The target is a DUF4174 domain-containing protein from Sphingomonas, and the sequence used here may represent just one domain of it.

Target sequence: MPPAPPATATAPASVAAMRWHKRVLLISASDADDPRLVEQRGMLQAWRTGAEDRDLVVIEILGERVIGAGDGAGALRRRYRLPASGFGVALVGKDGGVKLRRSRPVDAAMLAETIDAMPMRRAGGR

The site combines a proline-rich N-terminal stretch, loops bearing Trp20, His21, Lys94 and Asp95, and a patch formed by Met118, Pro119 and Met120. The binder is an 85-residue miniprotein.

Starting binder: SKSFEELAELFYYILVAPEYVEKKKIKKAINSFPEKNIKLFLEIIPELSPTEKQIKRLLKYLKKNDKKVYKKFKKLLKIAKEYYQ

Structure prediction before any mutation:
């Protein structure tokens, strides 16, 4: 007999569990001092409201450490084809697919343009 | 509504353990979305948050057990992925 549906669903720890609810920007770097990470963080901080309006969450993979999700660093890098060392960024849609991947910081204009072209956004949704 | 809640509960069992759900019920559930309201299916998806594993298992089950229903479910998934980009 299969288990009953869960009574409530809260924000889950894994990126996979964010599917259908959130877009995800994965930022991979070797460590917290990478100047490209510092640059990317600044861009996102300046665009906080824009990201929130688009249901975009930011997950950082720093060496073996993951900030913002419960996944392992290696698993995320493998699944989303992020570099084992150096800097990489991937935008994951609500459908779980990678929509954009770059080896340098991606500014808010590029993120907004990519997300706003999506059918849900064109129809007035988040 | 009772229709949404009933379909959501049935679809949950279909995702989790399709082999324990009557094939007639699976067919009826999947067929009701395109004929009644694709919007209902789109509302159920985030409620259940189906995982990649659940979807792959259900697709494998349907392909083996009812090719027509398999094709319909694939179409529904395509619509959901397009909508939820």
């Amino acid at each position: 007999m299969p288990p009953a549906p869960p009574a409530t669903a809260t924000a889950p720890a894994s990126v996979a569990a964010m599917r259908w609810h959130k877009r995800v920007l994965l930022i991979s770097a070797s460590d917290a001092d990478d100047p490209r990470l510092v640059e990317q963080r600044g861009m996102l901080q300046a665009w906080r409201t824009g990201a929130e309006d688009r249901d975009l969450v930011v997950i950082e993979i720093l060496g073996e450490r993951v900030i913002g999700a419960g996944d392992g660093a290696g698993a995320l890098r493998r699944r989303y084809r992020l570099p084992a060392s150096g800097f990489g960024v991937a935008l994951v849609g609500k459908d779980g697919g990678v929509k954009l991947r770059r080896s340098r910081p991606v500014d808010a204009a590029m993120l907004a343009e990519t997300i706003d072209a999506m059918p849900m956004r064109r129809a007035g949704g988040r | 509504s009772k229709s949404f809640e009933e379909l959501a509960e049935l679809f949950y069992y279909i995702l989790v353990a399709p082999e324990y759900v009557e094939k007639k019920k699976i067919k009826k559930a999947i067929n009701s979305f395109p004929e009644k309201n694709i919007k209902l299916f789109l509302e159920i998806i985030p409620e259940l948050s189906p995982t990649e594993k659940q979807i792959k298992r259900l697709l494998k089950y349907l392909k083996k057990n009812d090719k027509k229903v398999y094709k319909k479910f694939k179409k529904l998934l395509k619509i959901a992925k397009e909508y939820y980009q």

All structures and effects on binding described here come from computational prediction, not from laboratory measurement.

In the starting model, the binder's first helix and the following loop lie against the target's N-terminal prolines. Binder residues 45 to 50 meet target Trp20 and His21, while the end of helix 5 spans target Trp20, Lys94, Asp95 and Met120. Each variant is made from, and compared with, the best design so far, called the parent sequence.

## Variant 1: Pro46→Val

Pro46→Val is computed to be unfavorable. Pro46, in binder helix 3, makes a backbone hydrogen bond to target His21, but with valine the binder cannot be placed reliably. Proline's ring restricts the backbone, which may hold it in position for that bond.

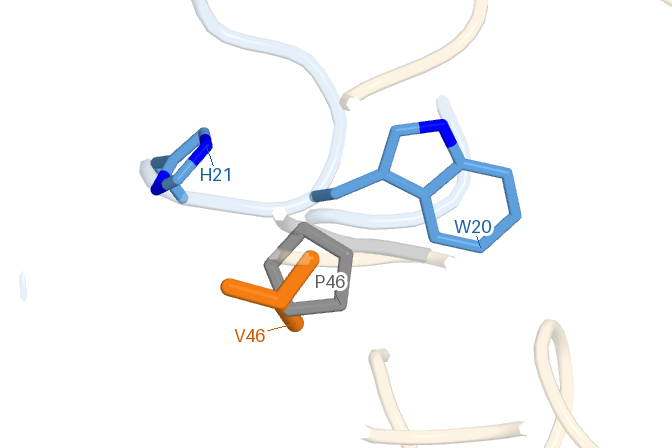
Pro46→Val near target Trp20 and His21, with the old side chain in gray, the new one in orange and target residues in blue. These views use one predicted model apiece and draw its polar contacts as dashes; the discussion ignores those that don't recur across predictions.

## Variant 2: Glu9→Asn + Glu22→Asp

Together, Glu9→Asn + Glu22→Asp are computed to be roughly neutral, and the parent sequence stays. Neither position, in helix 1 and a loop respectively, touches the target steadily before or after. Binder Tyr12 loses its hydrogen bond to the backbone of target Ala4 and its packing against Pro5 and Pro6, suggesting that these contacts contribute little.

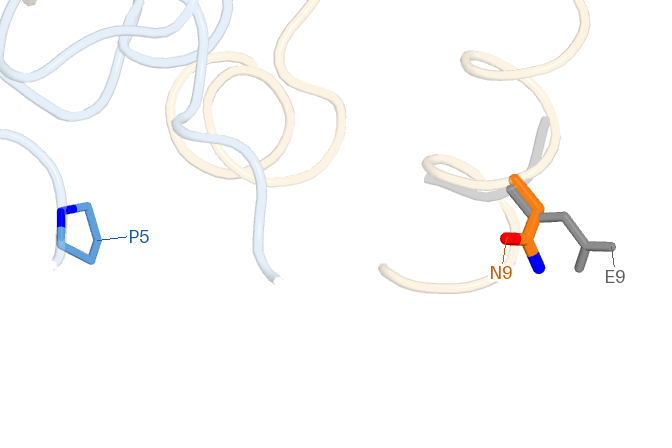
Glu9→Asn, shown with target Pro5.

## Variant 3: Tyr83→Trp

In helix 5, Tyr83→Trp is computed to be favorable. Tyrosine rests against target Met120 alone, whereas tryptophan also reaches Pro119 and Ala123. Its larger ring system probably covers more of this nonpolar helical surface. Trp83 joins the parent sequence.

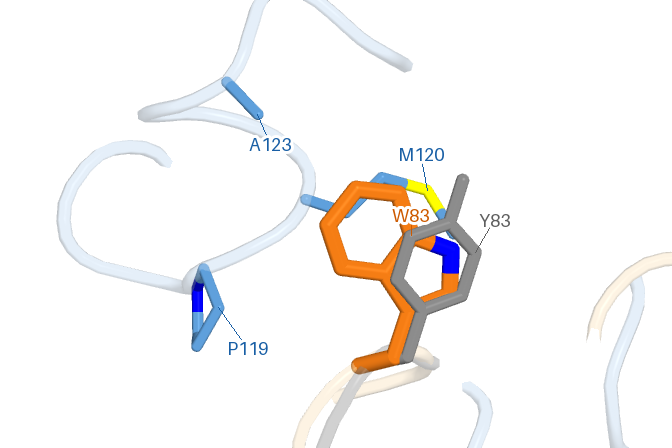
Tyr83→Trp beside target Pro119, Met120 and Ala123.

## Variant 4: Ser49→Asn + Glu52→Lys

The pair Ser49→Asn + Glu52→Lys is computed to be strongly unfavorable. In the parent, loop residue Ser49 hydrogen-bonds to target His21, and Glu52 in helix 4 forms a salt bridge with target Arg79. The variant has no dependable bound arrangement. Lysine could repel the arginine, but the effects of the two changes cannot be separated.

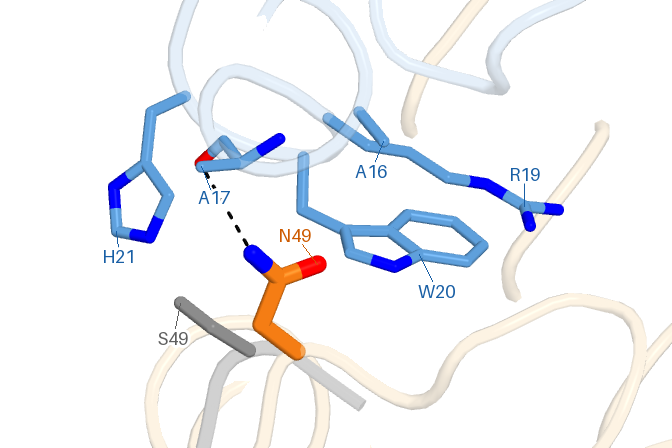
Ser49→Asn with target Ala16, Ala17, Arg19, Trp20 and His21.

## Variant 5: Glu82→Ile

The effect of Glu82→Ile is computed to be highly unfavorable. Glu82, in helix 5, only grazes target Pro119, yet isoleucine leaves the binder's placement uncertain. So marginal a contact does not explain so large a loss.

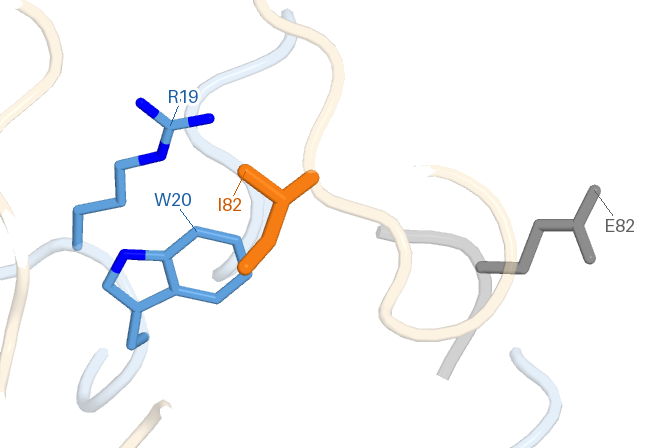
Glu82→Ile, with the variant laid onto the earlier design's pose, alongside target Arg19 and Trp20.

## Variant 6: Ser49→Gln

Ser49→Gln is computed to be strongly unfavorable. Glutamine still hydrogen-bonds to target His21 and even adds packing against it, so the contacts offer no direct explanation. This binder loop may accommodate a longer side chain poorly.

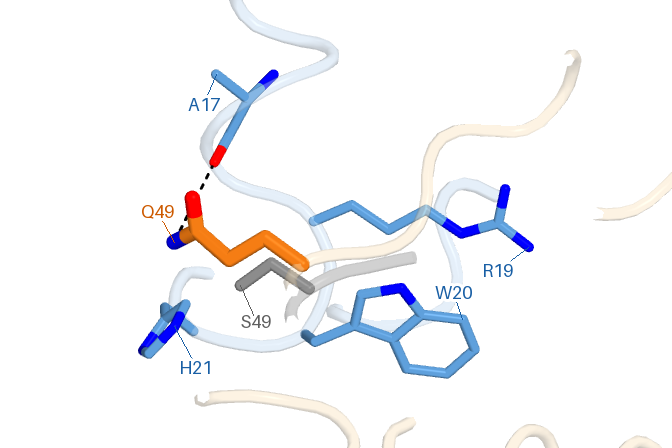
Ser49→Gln among target Ala17, Arg19, Trp20 and His21.

## Variant 7: Ile45→Tyr

For Ile45→Tyr, the computed result is very unfavorable. Isoleucine in helix 3 sits against target Trp20, while the tyrosine variant yields no trustworthy model of the complex. A bulkier ring with a polar hydroxyl may not fit where several binder residues already gather around that tryptophan.

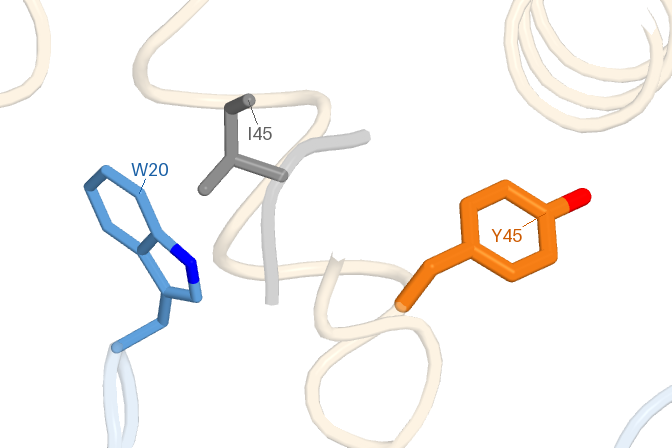
Ile45→Tyr beside target Trp20, with the variant superimposed on the earlier design's pose.

## Variant 8: Trp83→Ile

Trp83→Ile is computed to be sharply unfavorable. Tryptophan covers target Pro119, Met120 and Ala123, and with isoleucine the prediction settles on no clear binding mode. Isoleucine lacks the broad ring and branches next to the backbone, which may suit this helical position poorly.

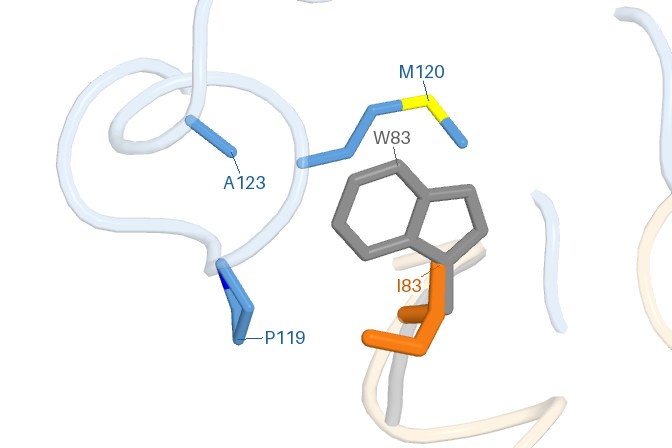
Trp83→Ile with target Pro119, Met120 and Ala123.

## Variant 9: Gln85→Leu

At the binder's C-terminus, Gln85→Leu is computed to be strongly unfavorable. Gln85 lies against target Lys99 and Met118, and its backbone hydrogen-bonds to target Arg23. The leucine model is too uncertain to show which contacts survive. A polar side chain may be a better neighbor for those charged residues.

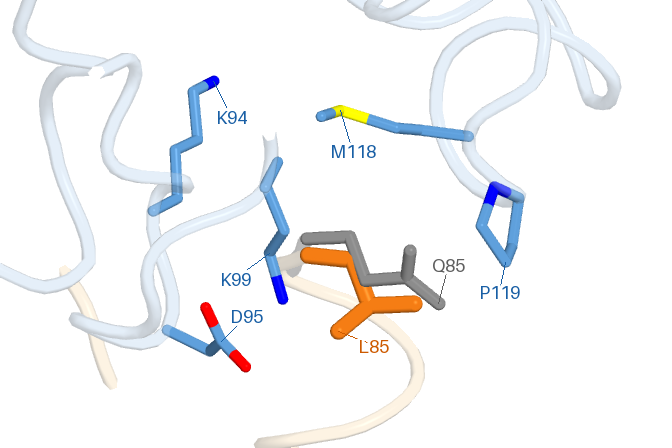
Gln85→Leu near target Lys94, Asp95, Lys99, Met118 and Pro119.

## Variant 10: Ile44→Leu

The change Ile44→Leu is computed to be favorable and is carried forward. Neither residue keeps contact with the target, so the interface does not explain the gain. Leucine generally suits helices better than isoleucine and might steady helix 3, which presents Ile45 and Pro46 to the target.

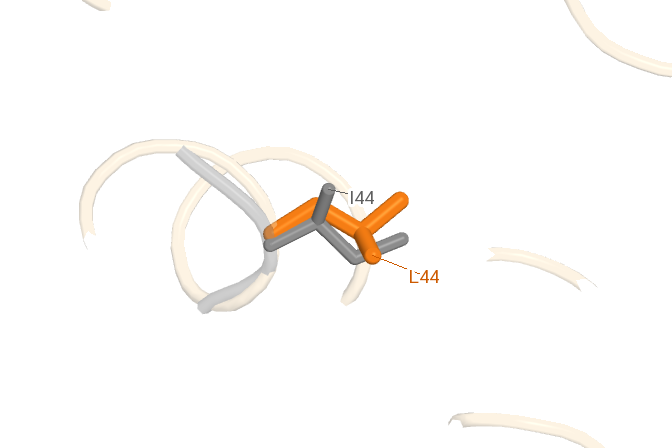
Ile44→Leu, with no target residue close enough to draw.

## Variant 11: Trp83→Val

With Trp83→Val, the outcome is computed to be highly unfavorable. Valine loses target Pro119 and Ala123 and only brushes Met120. As with isoleucine, reduced coverage and branching near the helix backbone could both contribute.

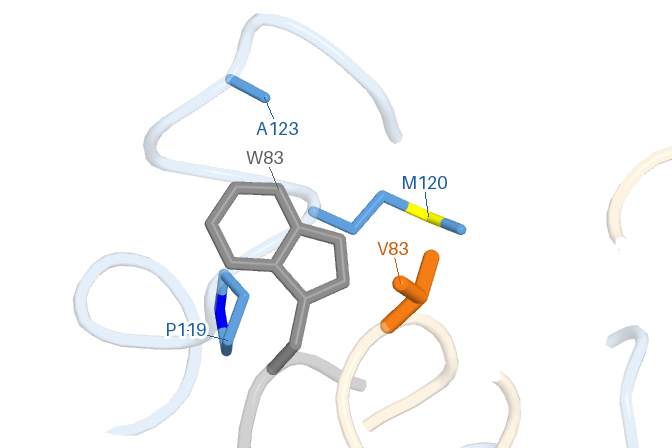
Trp83→Val beside target Pro119, Met120 and Ala123.

## Variant 12: Gln85→Leu

On the parent sequence that now carries Leu44, Gln85→Leu is again computed to be strongly unfavorable. This time its contacts can be read: leucine retains target Lys99 and Met118 and adds Pro119, but the backbone hydrogen bond to Arg23 is gone. Leucine has the same backbone atoms as glutamine, so its side chain may shift the terminus out of position.

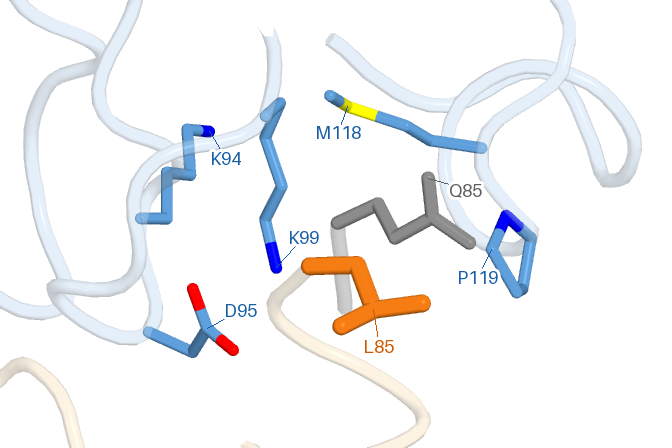
Gln85→Leu with target Lys94, Asp95, Lys99, Met118 and Pro119.

## Variant 13: Trp83→Tyr

Restoring the starting residue with Trp83→Tyr is computed to be unfavorable. Tyrosine keeps target Met120 but gives up Pro119 and Ala123. Binder Tyr13 and Tyr20 gain contacts with target Pro2 and Met1 respectively, which apparently do not compensate.

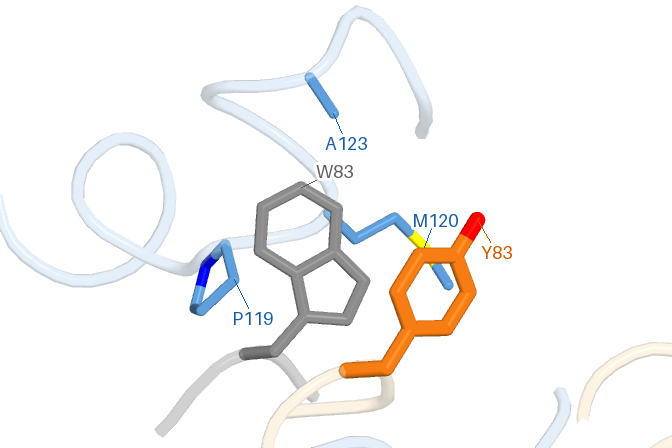
Trp83→Tyr next to target Pro119, Met120 and Ala123.

## Variant 14: Ser49→Pro

Ser49→Pro is computed to be very unfavorable. Proline rests against target Trp20 and His21 but lacks serine's hydrogen bond to His21. Elsewhere, binder Tyr84 loses its backbone hydrogen bond with target Lys94, while binder Tyr12, Tyr13 and Ala17 gain packing against the target's N-terminal prolines. Taken with the glutamine result, this suggests that position 49 needs both small size and a hydrogen-bonding group.

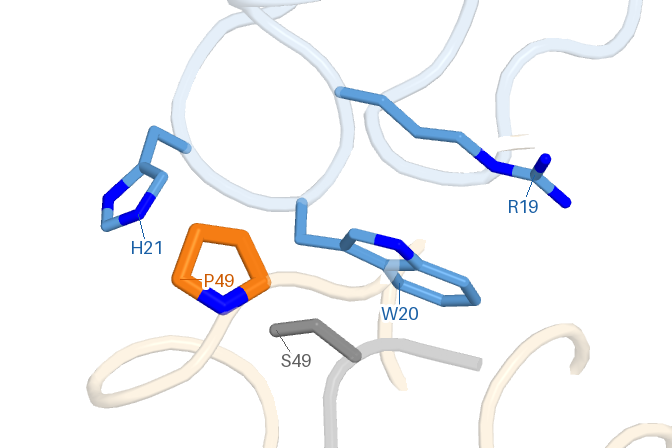
Ser49→Pro near target Arg19, Trp20 and His21.

## Variant 15: Glu47→Ile + Leu59→Lys

In combination, Glu47→Ile + Leu59→Lys are computed to be favorable, and both enter the parent sequence. Position 47 in helix 3 and position 59 in helix 4 make no lasting target contact in either design. The benefit may arise within the binder itself, but the contacts do not explain it, and neither change can be credited alone.

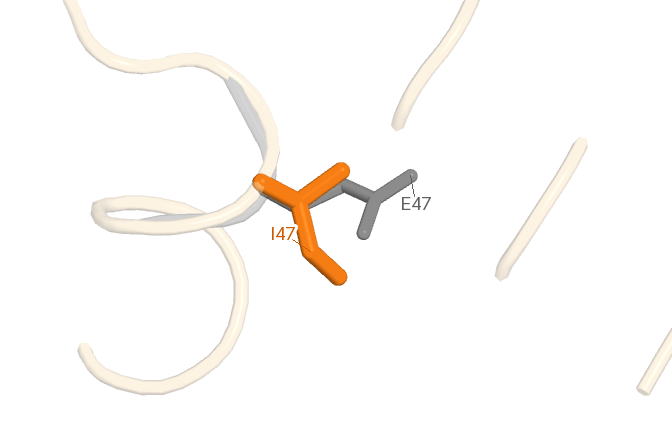
Glu47→Ile, with the old binder laid onto the new pose and no target residue near enough to show.

## Variant 16: Trp83→Ala

The computed effect of Trp83→Ala is unfavorable, so tryptophan stays. Packing against target Pro119, Met120 and Ala123 shrinks to a faint touch on Met120, although binder Gln85 gains a backbone hydrogen bond with target Lys94. The penalty is milder than for valine or isoleucine, perhaps because alanine suits a helix better, though the parent sequences also differ.

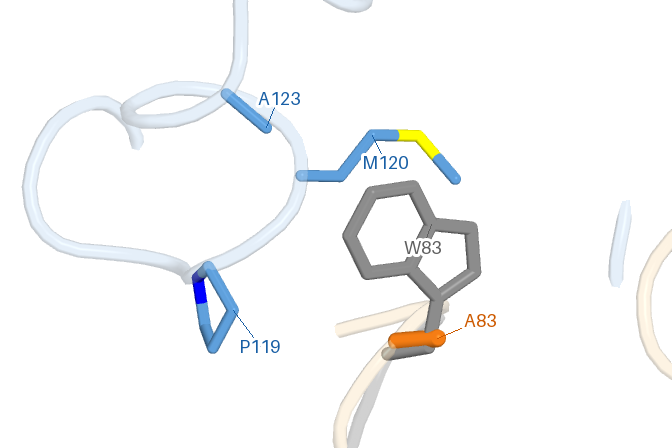
Trp83→Ala with target Pro119, Met120 and Ala123.

## The resulting design

The best design is variant 15, which carries Ile44→Leu + Glu47→Ile + Leu59→Lys + Tyr83→Trp. It is computed to be far more favorable than the start, and its interface is predicted with confidence. Of the changed residues, only Trp83 contacts the target steadily.

Final binder: SKSFEELAELFYYILVAPEYVEKKKIKKAINSFPEKNIKLFLELIPILSPTEKQIKRLKKYLKKNDKKVYKKFKKLLKIAKEWYQ

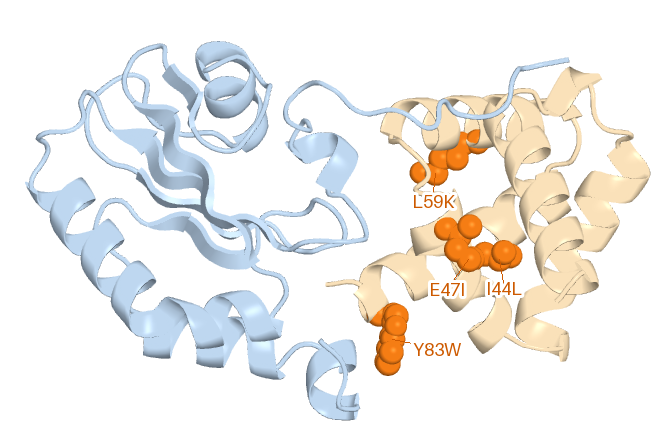
The whole final complex, with the target in pale blue, the binder in pale orange and side chains that differ from the start as orange spheres.

## What this target wants from a binder

The predictions favor a broad aromatic side chain at binder position 83, where tryptophan spans target Pro119, Met120 and Ala123. Around target Trp20 and His21, they favor nonpolar Ile45, rigid Pro46 and small, hydrogen-bonding Ser49. At the binder's terminus they prefer polar Gln85, with its backbone bonded to target Arg23.

Binder Pro50, Ala80 and Tyr84 complete the modelled packing around target Trp20, and Tyr84 also pairs its backbone with target Lys94 and Asp95. These binder positions are never varied, and Glu52, the acidic partner of target Arg79, is never varied alone, so the case for keeping them rests mainly on their contacts. Away from the interface, the predictions favor Leu44 and the pair Ile47 and Lys59.

They argue against smaller residues at binder position 83, especially valine and isoleucine, and against tyrosine at 45, valine at 46, glutamine or proline at 49, isoleucine at 82 and leucine at 85. Extra packing against the target's N-terminal stretch appears to be a poor substitute for the contacts around target Trp20, His21 and Met120.